# Mutating a nanobody against Lex-A

The target is bacterial Lex-A: MKFIPAVSEASIVKIPLFTERCPAGFPSPAANYTESELDLNEYCIHRRHSTYFVRAIGNSMTDIGLYSGDLMVVDKAEQPRHGDIVIAEIEGEFTVKRLLLTPRPALQAMNPDFPSLYPDPETLQIFGVVTAFIHKTRRAD

The starting nanobody, numbered sequentially like the target, is: QVQLVESGGGLVQAGGSLRLSCAASGFTVYLEVMYWYRQAPGKEREWVAAIVAYSDSTEYADSVKGRFTISRDNAKNTVYLQMNSLKPEDTAVYYCYVLLFRSYWGQGTQVTVSA

The two are predicted to dock like this:
């Protein structure tokens, strides 16, 4: 698994954000259009120095909309909490799962075709918390 | 540095009570799910109880429900396990545990319940 660090400095790129939500079916902006601005780096990245990008492999998380090839935003400094999507290491192998802390630590697949894992605590490490992911509708490369 | 130090173990008659303590440092117990585990001789370590972060919600293994109570004192950054109606099968080393970025265990405290 390749971890691509977030750049240490990036240009601020503010792009218009429409204030009205787009319903099913594709509406035009209304005459009362109101703009604000969004920089996607500021939206997705809390701590640049501890944030990495990771490509997802496999389909164990498809119930939350995470598919193979999606780009994950991972923060190594984020404290893992119950219900977080995490990158965990078990016996030298990385996986992306939902962390359950109650009643005891478990790694839940978000796809019924995959089992939940109850790793030996001695072998479990949390690499980082997946705070966002991006599914591109057009192939890049 | 993350550290967990258990105390309060000892020898007790069946039907008796003990209160275990786990003094934590390097993190705030209120902000984490805190656990008690135990390990009897020749057995695997087993989960006993948990207290949920940011609340007083608790969970217990079936074998100890109604007899054991996990709690915490946020001012002392300490977790407790009140053990009542003790049975010989409760004899084990009891460990305090937290999962942060990795697993952290205390050194354990011995509880021995005589018939």
């Amino acid at each position: 698994m390749k971890f691509i660090p977030a750049v240490s400095e990036a240009s601020i790129v503010k792009i218009p954000l429409f204030t009205e939500r787009c319903p099913a079916g594709f509406p035009s902006p209304a005459a009362n259009y109101t703009e604000s601005e969004l920089d996607l780096n500021e939206y997705c990245i809390h701590r640049r120095h501890s944030t990495y990008f990771v490509r997802a492999i496999g389909n164990s998380m498809t119930d939350i909309g995470l598919y193979s090839g999606d780009l994950m935003v991972v923060d190594k400094a984020e404290q893992p909490r119950h219900g977080d999507i995490v990158i965990a290491e078990i016996e030298g192998e990385f996986t992306v799962k939902r962390l359950l802390l109650t009643p005891r630590p478990a790694l839940q697949a978000m796809n019924p075709d995959f089992p939940s894992l109850y790793p030996d605590p001695e072998t479990l490490q949390i690499f980082g918390v997946v705070t966002a992911f991006i599914h591109k509708t057009r192939r890049a490369d | 540095q993350v550290q967990l130090v258990e105390s309060g173990g000892g020898l007790v008659q069946a039907g008796g009570s003990l209160r275990l303590s786990c003094a934590a440092s390097g993190f705030t117990v209120y902000l984490e799910v805190m656990y008690w585990y135990r390990q009897a001789p020749g057995k695997e370590r087993e989960w006993v109880a948990a207290i949920v972060a940011y609340s007083d919600s608790t969970e217990y293994a079936d074998s100890v429900k109604g007899r054991f109570t996990i709690s915490r004192d946020n001012a002392k950054n300490t977790v407790y396990l009140q053990m009542n109606s003790l049975k010989p099968e409760d004899t084990a080393v009891y460990y305090c545990y937290v999962l942060l970025f990795r697993s952290y265990w205390g050194q354990g405290t011995q509880v021995t319940v005589s018939a």

Every structure and binding outcome here is a computed prediction, and nothing is measured.

## Leu99Trp + Leu100Val

Problem: What happens when Leu99Trp + Leu100Val reshapes the binder's CDR3?

Solution: The variant ranks far lower than the starting design, which remains the baseline. The binder's Leu99 rests against target Pro105 and Leu124, while its Leu100 only grazes target Gln79, Pro80 and Ile126. The variant has no reliable modelled pose. Tryptophan may be too bulky, but this pair cannot separate the two mutations.

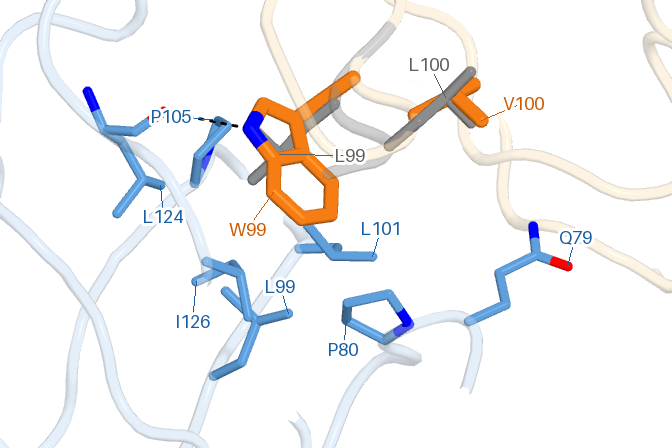
Leu99Trp + Leu100Val near target Gln79, Pro105 and Leu124, with old side chains gray, new ones orange and target residues blue. Here and below, any dashes link polar atoms that lie close in one sampled model; the text goes by what most predictions agree on, which may be fewer bonds.

## Leu31Ala + Leu99Lys

Problem: How does Leu31Ala + Leu99Lys compare with the baseline?

Solution: It brings a large predicted loss. In the baseline, binder Leu31 in CDR1 hydrogen-bonds through its backbone to target Arg81, as alanine also could. A lysine charge beside nonpolar target Pro105 and Leu124 seems the likelier cause, although no dependable pose is available to check.

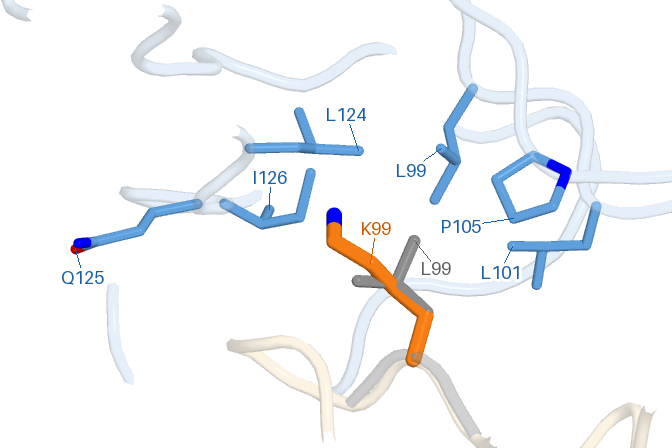
Leu99Lys laid onto the baseline pose, near target Leu101, Pro105 and Leu124.

## Ser103Asp

Problem: What does Ser103Asp do in CDR3?

Solution: It is computed to be strongly unfavorable. The binder's serine hydrogen-bonds to the backbone of target Pro121, and the variant cannot be placed with confidence. Aspartate lacks serine's hydroxyl donor, and its charge may repel nearby target Glu122.

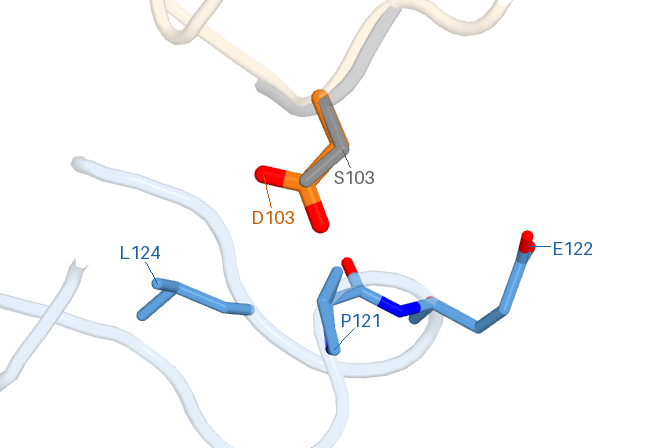
Ser103Asp laid onto the baseline pose, beside target Pro121, Glu122 and Leu124.

## Tyr35His

Problem: How does Tyr35His, a smaller ring in CDR1, fare?

Solution: The variant ranks lower. Histidine keeps tyrosine's hydrogen bond to the backbone of target Leu101 and its contact with Pro105, but no longer packs against Leu101 or Arg104. Binder Leu99 also shifts from target Pro105 to the target's own Leu99. The larger ring probably fills this surface better.

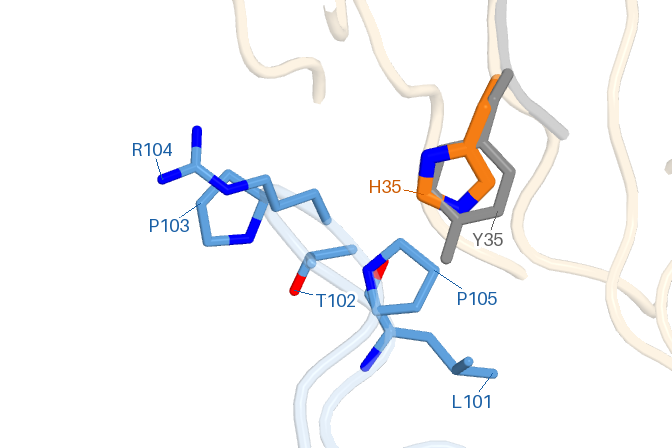
Tyr35His beside target Leu101, Arg104 and Pro105.

## Leu99Trp

Problem: What does Leu99Trp do by itself?

Solution: The predicted loss is large. Leucine's fit against target Pro105 and Leu124 gives way to an uncertain pose. This mutation alone is enough to disrupt the modelled complex, plausibly because the indole ring has too little room.

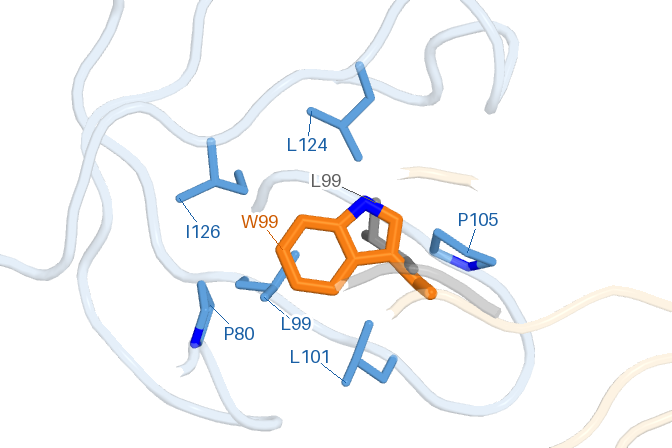
Leu99Trp among target Leu101, Pro105, Leu124 and Ile126.

## Arg102Tyr

Problem: Where does Arg102Tyr, trading a CDR3 charge for an aromatic ring, rank?

Solution: It ranks lower than the baseline. Arginine only brushes target Leu124 and Gln125, whereas tyrosine settles against Gln125. However, binder Leu99 loses its contact with target Pro105, which may cost more than the new packing supplies.

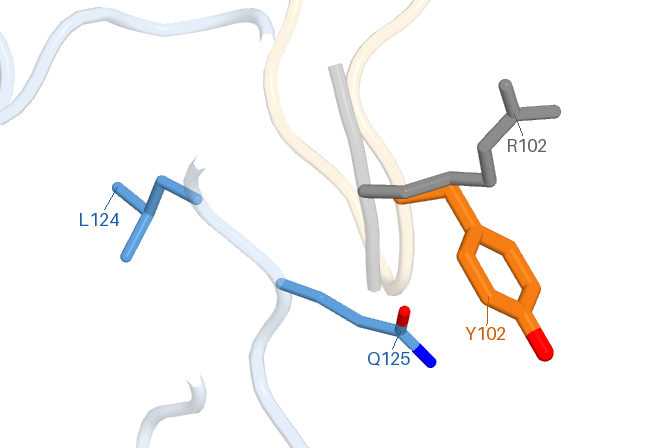
Arg102Tyr beside target Leu124 and Gln125.

## Leu99Thr + Phe101Asp

Problem: What follows when Leu99Thr + Phe101Asp makes CDR3 more polar?

Solution: The pair is computed to be highly unfavorable, with no trustworthy pose. Binder Phe101 normally lies along target Ala77, Glu78, Gln79 and Pro80, and its backbone hydrogen-bonds to that of Ile126. Removing both its ring and the binder's Leu99 side chain probably sacrifices too much packing, though neither mutation is isolated.

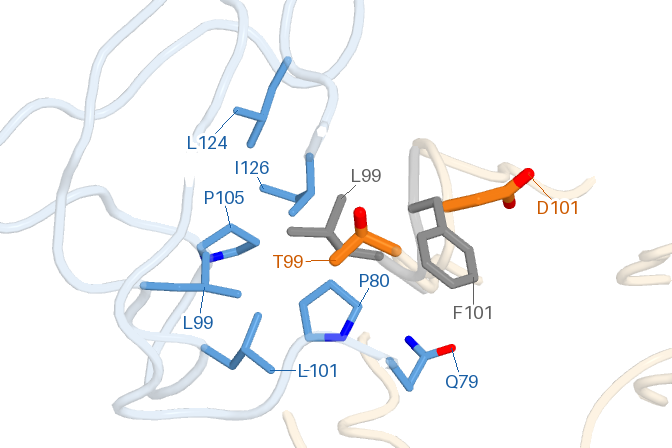
Leu99Thr + Phe101Asp laid onto the baseline pose, near target Pro80, Pro105 and Ile126.

## Tyr35Asp + Phe101Tyr

Problem: How does the binder respond to Tyr35Asp + Phe101Tyr?

Solution: It ranks far lower, and its placement becomes uncertain. Aspartate removes the ring that covers target Leu101, Arg104 and Pro105, while the added hydroxyl at binder position 101 might crowd the target loop around Glu78. Either could contribute.

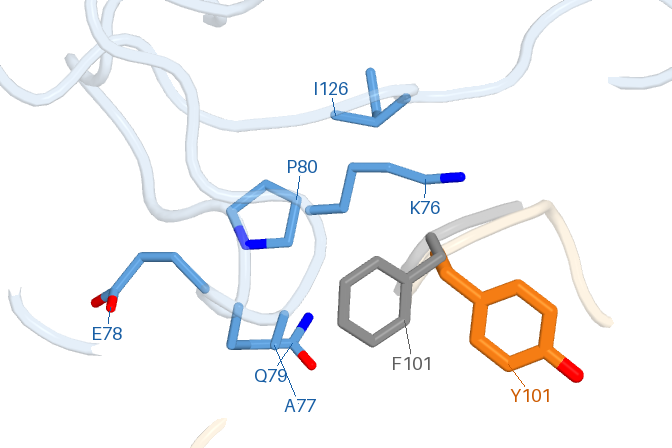
Phe101Tyr laid onto the baseline pose, beside target Lys76 through Pro80 and Ile126.

## Tyr54Ser

Problem: What comes of shrinking a CDR2 side chain with Tyr54Ser?

Solution: The result is a predicted gain, and this variant becomes the baseline. Tyrosine makes only glancing contact with target Arg81, and serine has no consistent target partner. The ring appears dispensable, but the contacts do not explain the improvement.

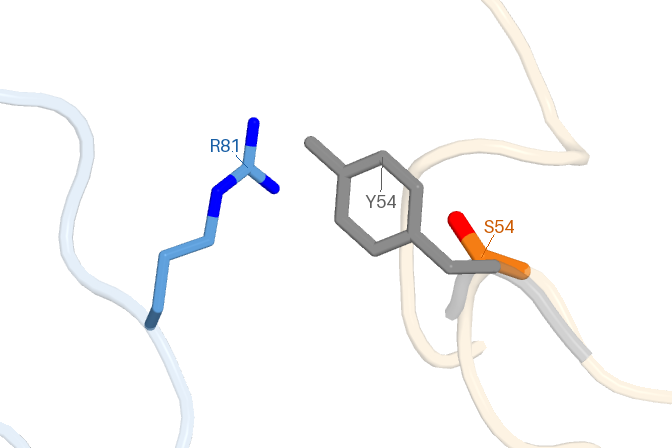
Tyr54Ser near target Arg81.

## Tyr30Arg + Ser54Phe

Problem: How does Tyr30Arg + Ser54Phe affect the new baseline?

Solution: A large predicted loss follows. Neither binder Tyr30 nor Ser54 touches the target consistently, and the variant has no reliable pose, so the cause is unclear. A preference for a small residue at position 54 would fit, but Arg30 could equally be responsible.

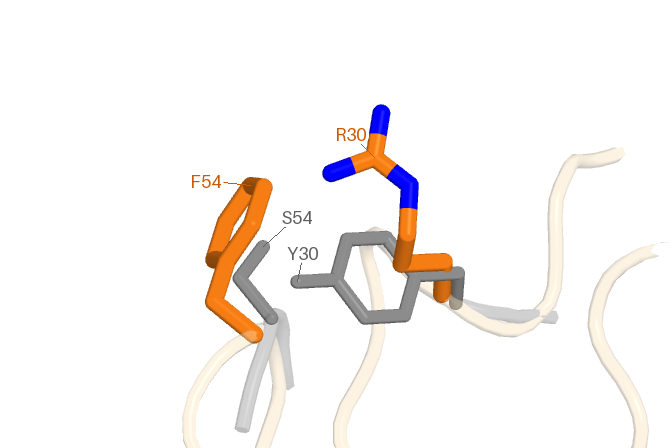
Tyr30Arg + Ser54Phe, with no target residue close enough to draw.

## Ala50Ser + Leu99Val

Problem: What is the effect of Ala50Ser + Leu99Val, in CDR2 and CDR3?

Solution: The combination is computed to be unfavorable. Serine turns alanine's faint contact with target Pro103 into a hydrogen bond to its backbone, and valine meets target Leu101 where leucine meets Pro105. Binder Glu32 adds a hydrogen bond to target Gln79, and binder Val52 reaches target Thr102.

However, binder Phe101 loses its packing against target Pro80 and its backbone bond with Ile126. That CDR3 anchoring may matter more than the additions.

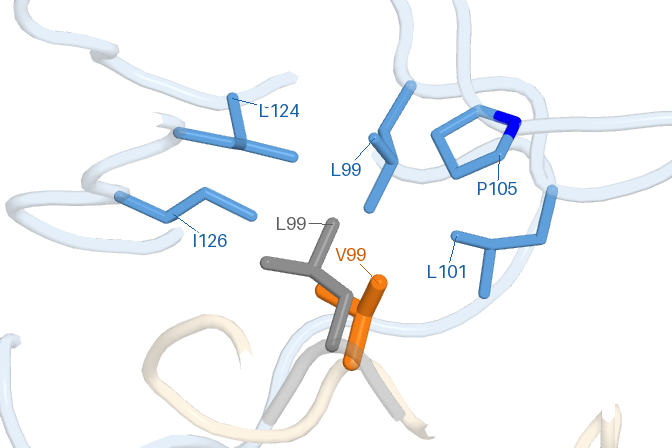
Leu99Val among target Leu101, Pro105 and Leu124.

## Phe101His

Problem: How does Phe101His, a polar ring in CDR3, compare?

Solution: It ranks higher and joins Tyr54Ser in the baseline. Histidine keeps the contact with target Pro80 and the backbone bond with Ile126. In place of phenylalanine's packing along target Ala77 to Gln79, it hydrogen-bonds to the backbones of Lys76 and Glu78. This loop seems to suit a ring that can also satisfy its polar backbone groups.

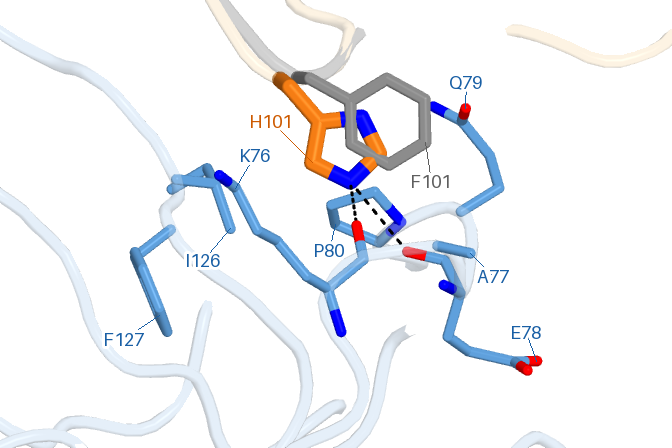
Phe101His beside target Lys76, Glu78, Pro80 and Ile126.

## Tyr97Val + Leu100Phe

Problem: What happens when Tyr97Val + Leu100Phe removes one CDR3 ring and adds another?

Solution: The pair gives a predicted gain, and both mutations are carried forward. Valine gives up tyrosine's contacts with target Pro105 and Pro121, while phenylalanine rests against target Gln79, as leucine does in the baseline.

Elsewhere, binder Arg45 forms a salt bridge with target Asp120, and binder Ser103 and Trp105 gain packing against target Pro121 and Glu122, respectively. A smaller residue at position 97 may let the framework approach this acidic stretch, but neither mutation is tested alone.

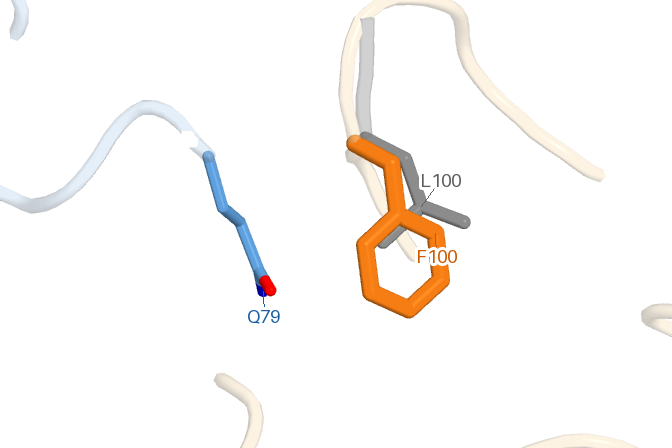
Leu100Phe beside target Gln79.

## Leu31Pro

Problem: What does Leu31Pro do in CDR1?

Solution: The ranking is essentially unchanged, so the baseline keeps leucine. Proline has no backbone NH and restricts the loop's shape. The backbone hydrogen bond to target Arg81 disappears, as does binder Val52's contact with target Thr102, suggesting that neither is essential.

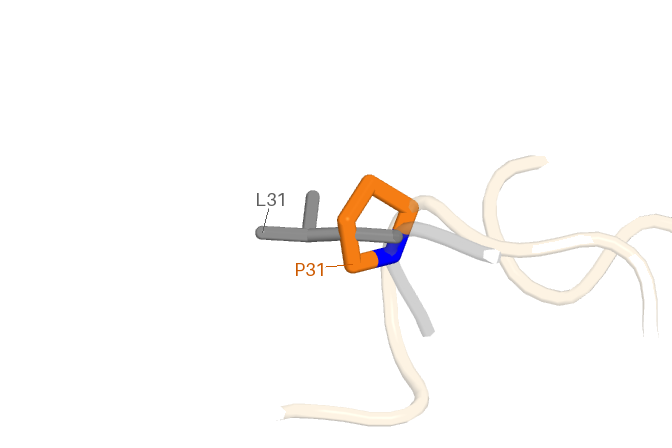
Leu31Pro, with no target residue near enough to show.

## Glu59Ile

Problem: How does Glu59Ile, a nonpolar replacement in CDR2, fare?

Solution: It is computed to be about neutral and is not kept. Glutamate already lies against target Pro103, and isoleucine extends that contact to Thr102. The extra nonpolar packing apparently adds little.

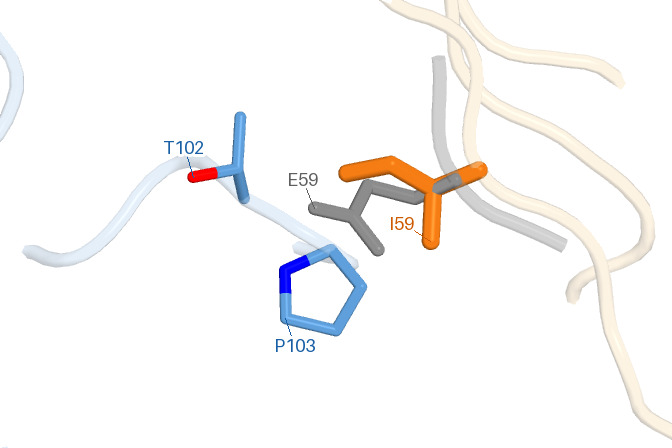
Glu59Ile beside target Thr102 and Pro103.

## Tyr35Arg

Problem: Where does Tyr35Arg, a positive charge in CDR1, leave the binder?

Solution: The variant ranks far lower and has no credible pose. Tyrosine hydrogen-bonds to the backbone of target Leu101 and covers Leu101, Arg104 and Pro105. Flexible arginine probably reproduces that fit poorly and may repel target Arg104.

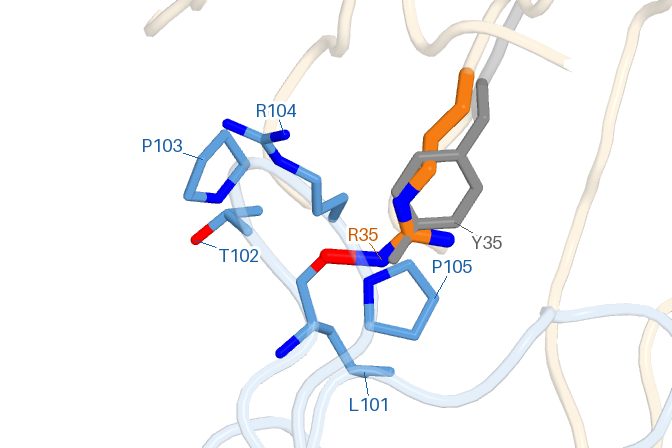
Tyr35Arg near target Leu101, Arg104 and Pro105.

## Tyr54Ser + Tyr97Val + Leu100Phe + Phe101His

The best design carries these four mutations, ranks far higher than the start and has a confidently predicted interface.

Its sequence is: QVQLVESGGGLVQAGGSLRLSCAASGFTVYLEVMYWYRQAPGKEREWVAAIVASSDSTEYADSVKGRFTISRDNAKNTVYLQMNSLKPEDTAVYYCVVLFHRSYWGQGTQVTVSA

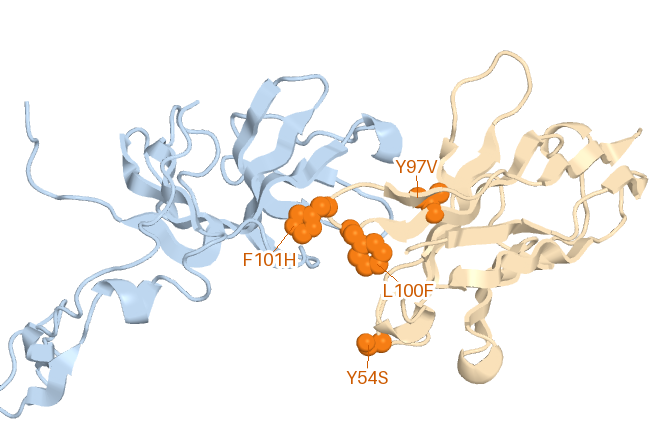
The final complex, with Lex-A pale blue, the binder pale orange and the mutated side chains as orange spheres.

## What the predictions favor against Lex-A

In CDR3, the predictions favor histidine at binder position 101, bonding to the target backbone at Lys76 and Glu78 while pairing its own backbone with Ile126. Binder position 99 suits a medium-sized nonpolar leucine against target Leu101 and Pro105. Position 103 suits serine, which ends up bonding to the backbones of target Pro121 and Glu122.

In CDR1, the preferred residue at position 35 is tyrosine, combining a hydrogen bond with broad packing. Binder Val33 and Trp47 cover the same target stretch, from Leu101 to Pro105, and binder Trp105 lies against target Pro121 and Glu122. Salt bridges join binder Glu32 to target Arg81 and binder Arg45 to target Asp120 and Glu122. No mutation tests these supporting residues.

The predictions also favor a small serine at binder position 54, and Val97 together with Phe100. They disfavor tryptophan at 99, aspartate at 103, tyrosine at 102, and histidine or arginine at 35. Lysine, threonine and valine at 99 also look risky, although each appears only alongside another mutation.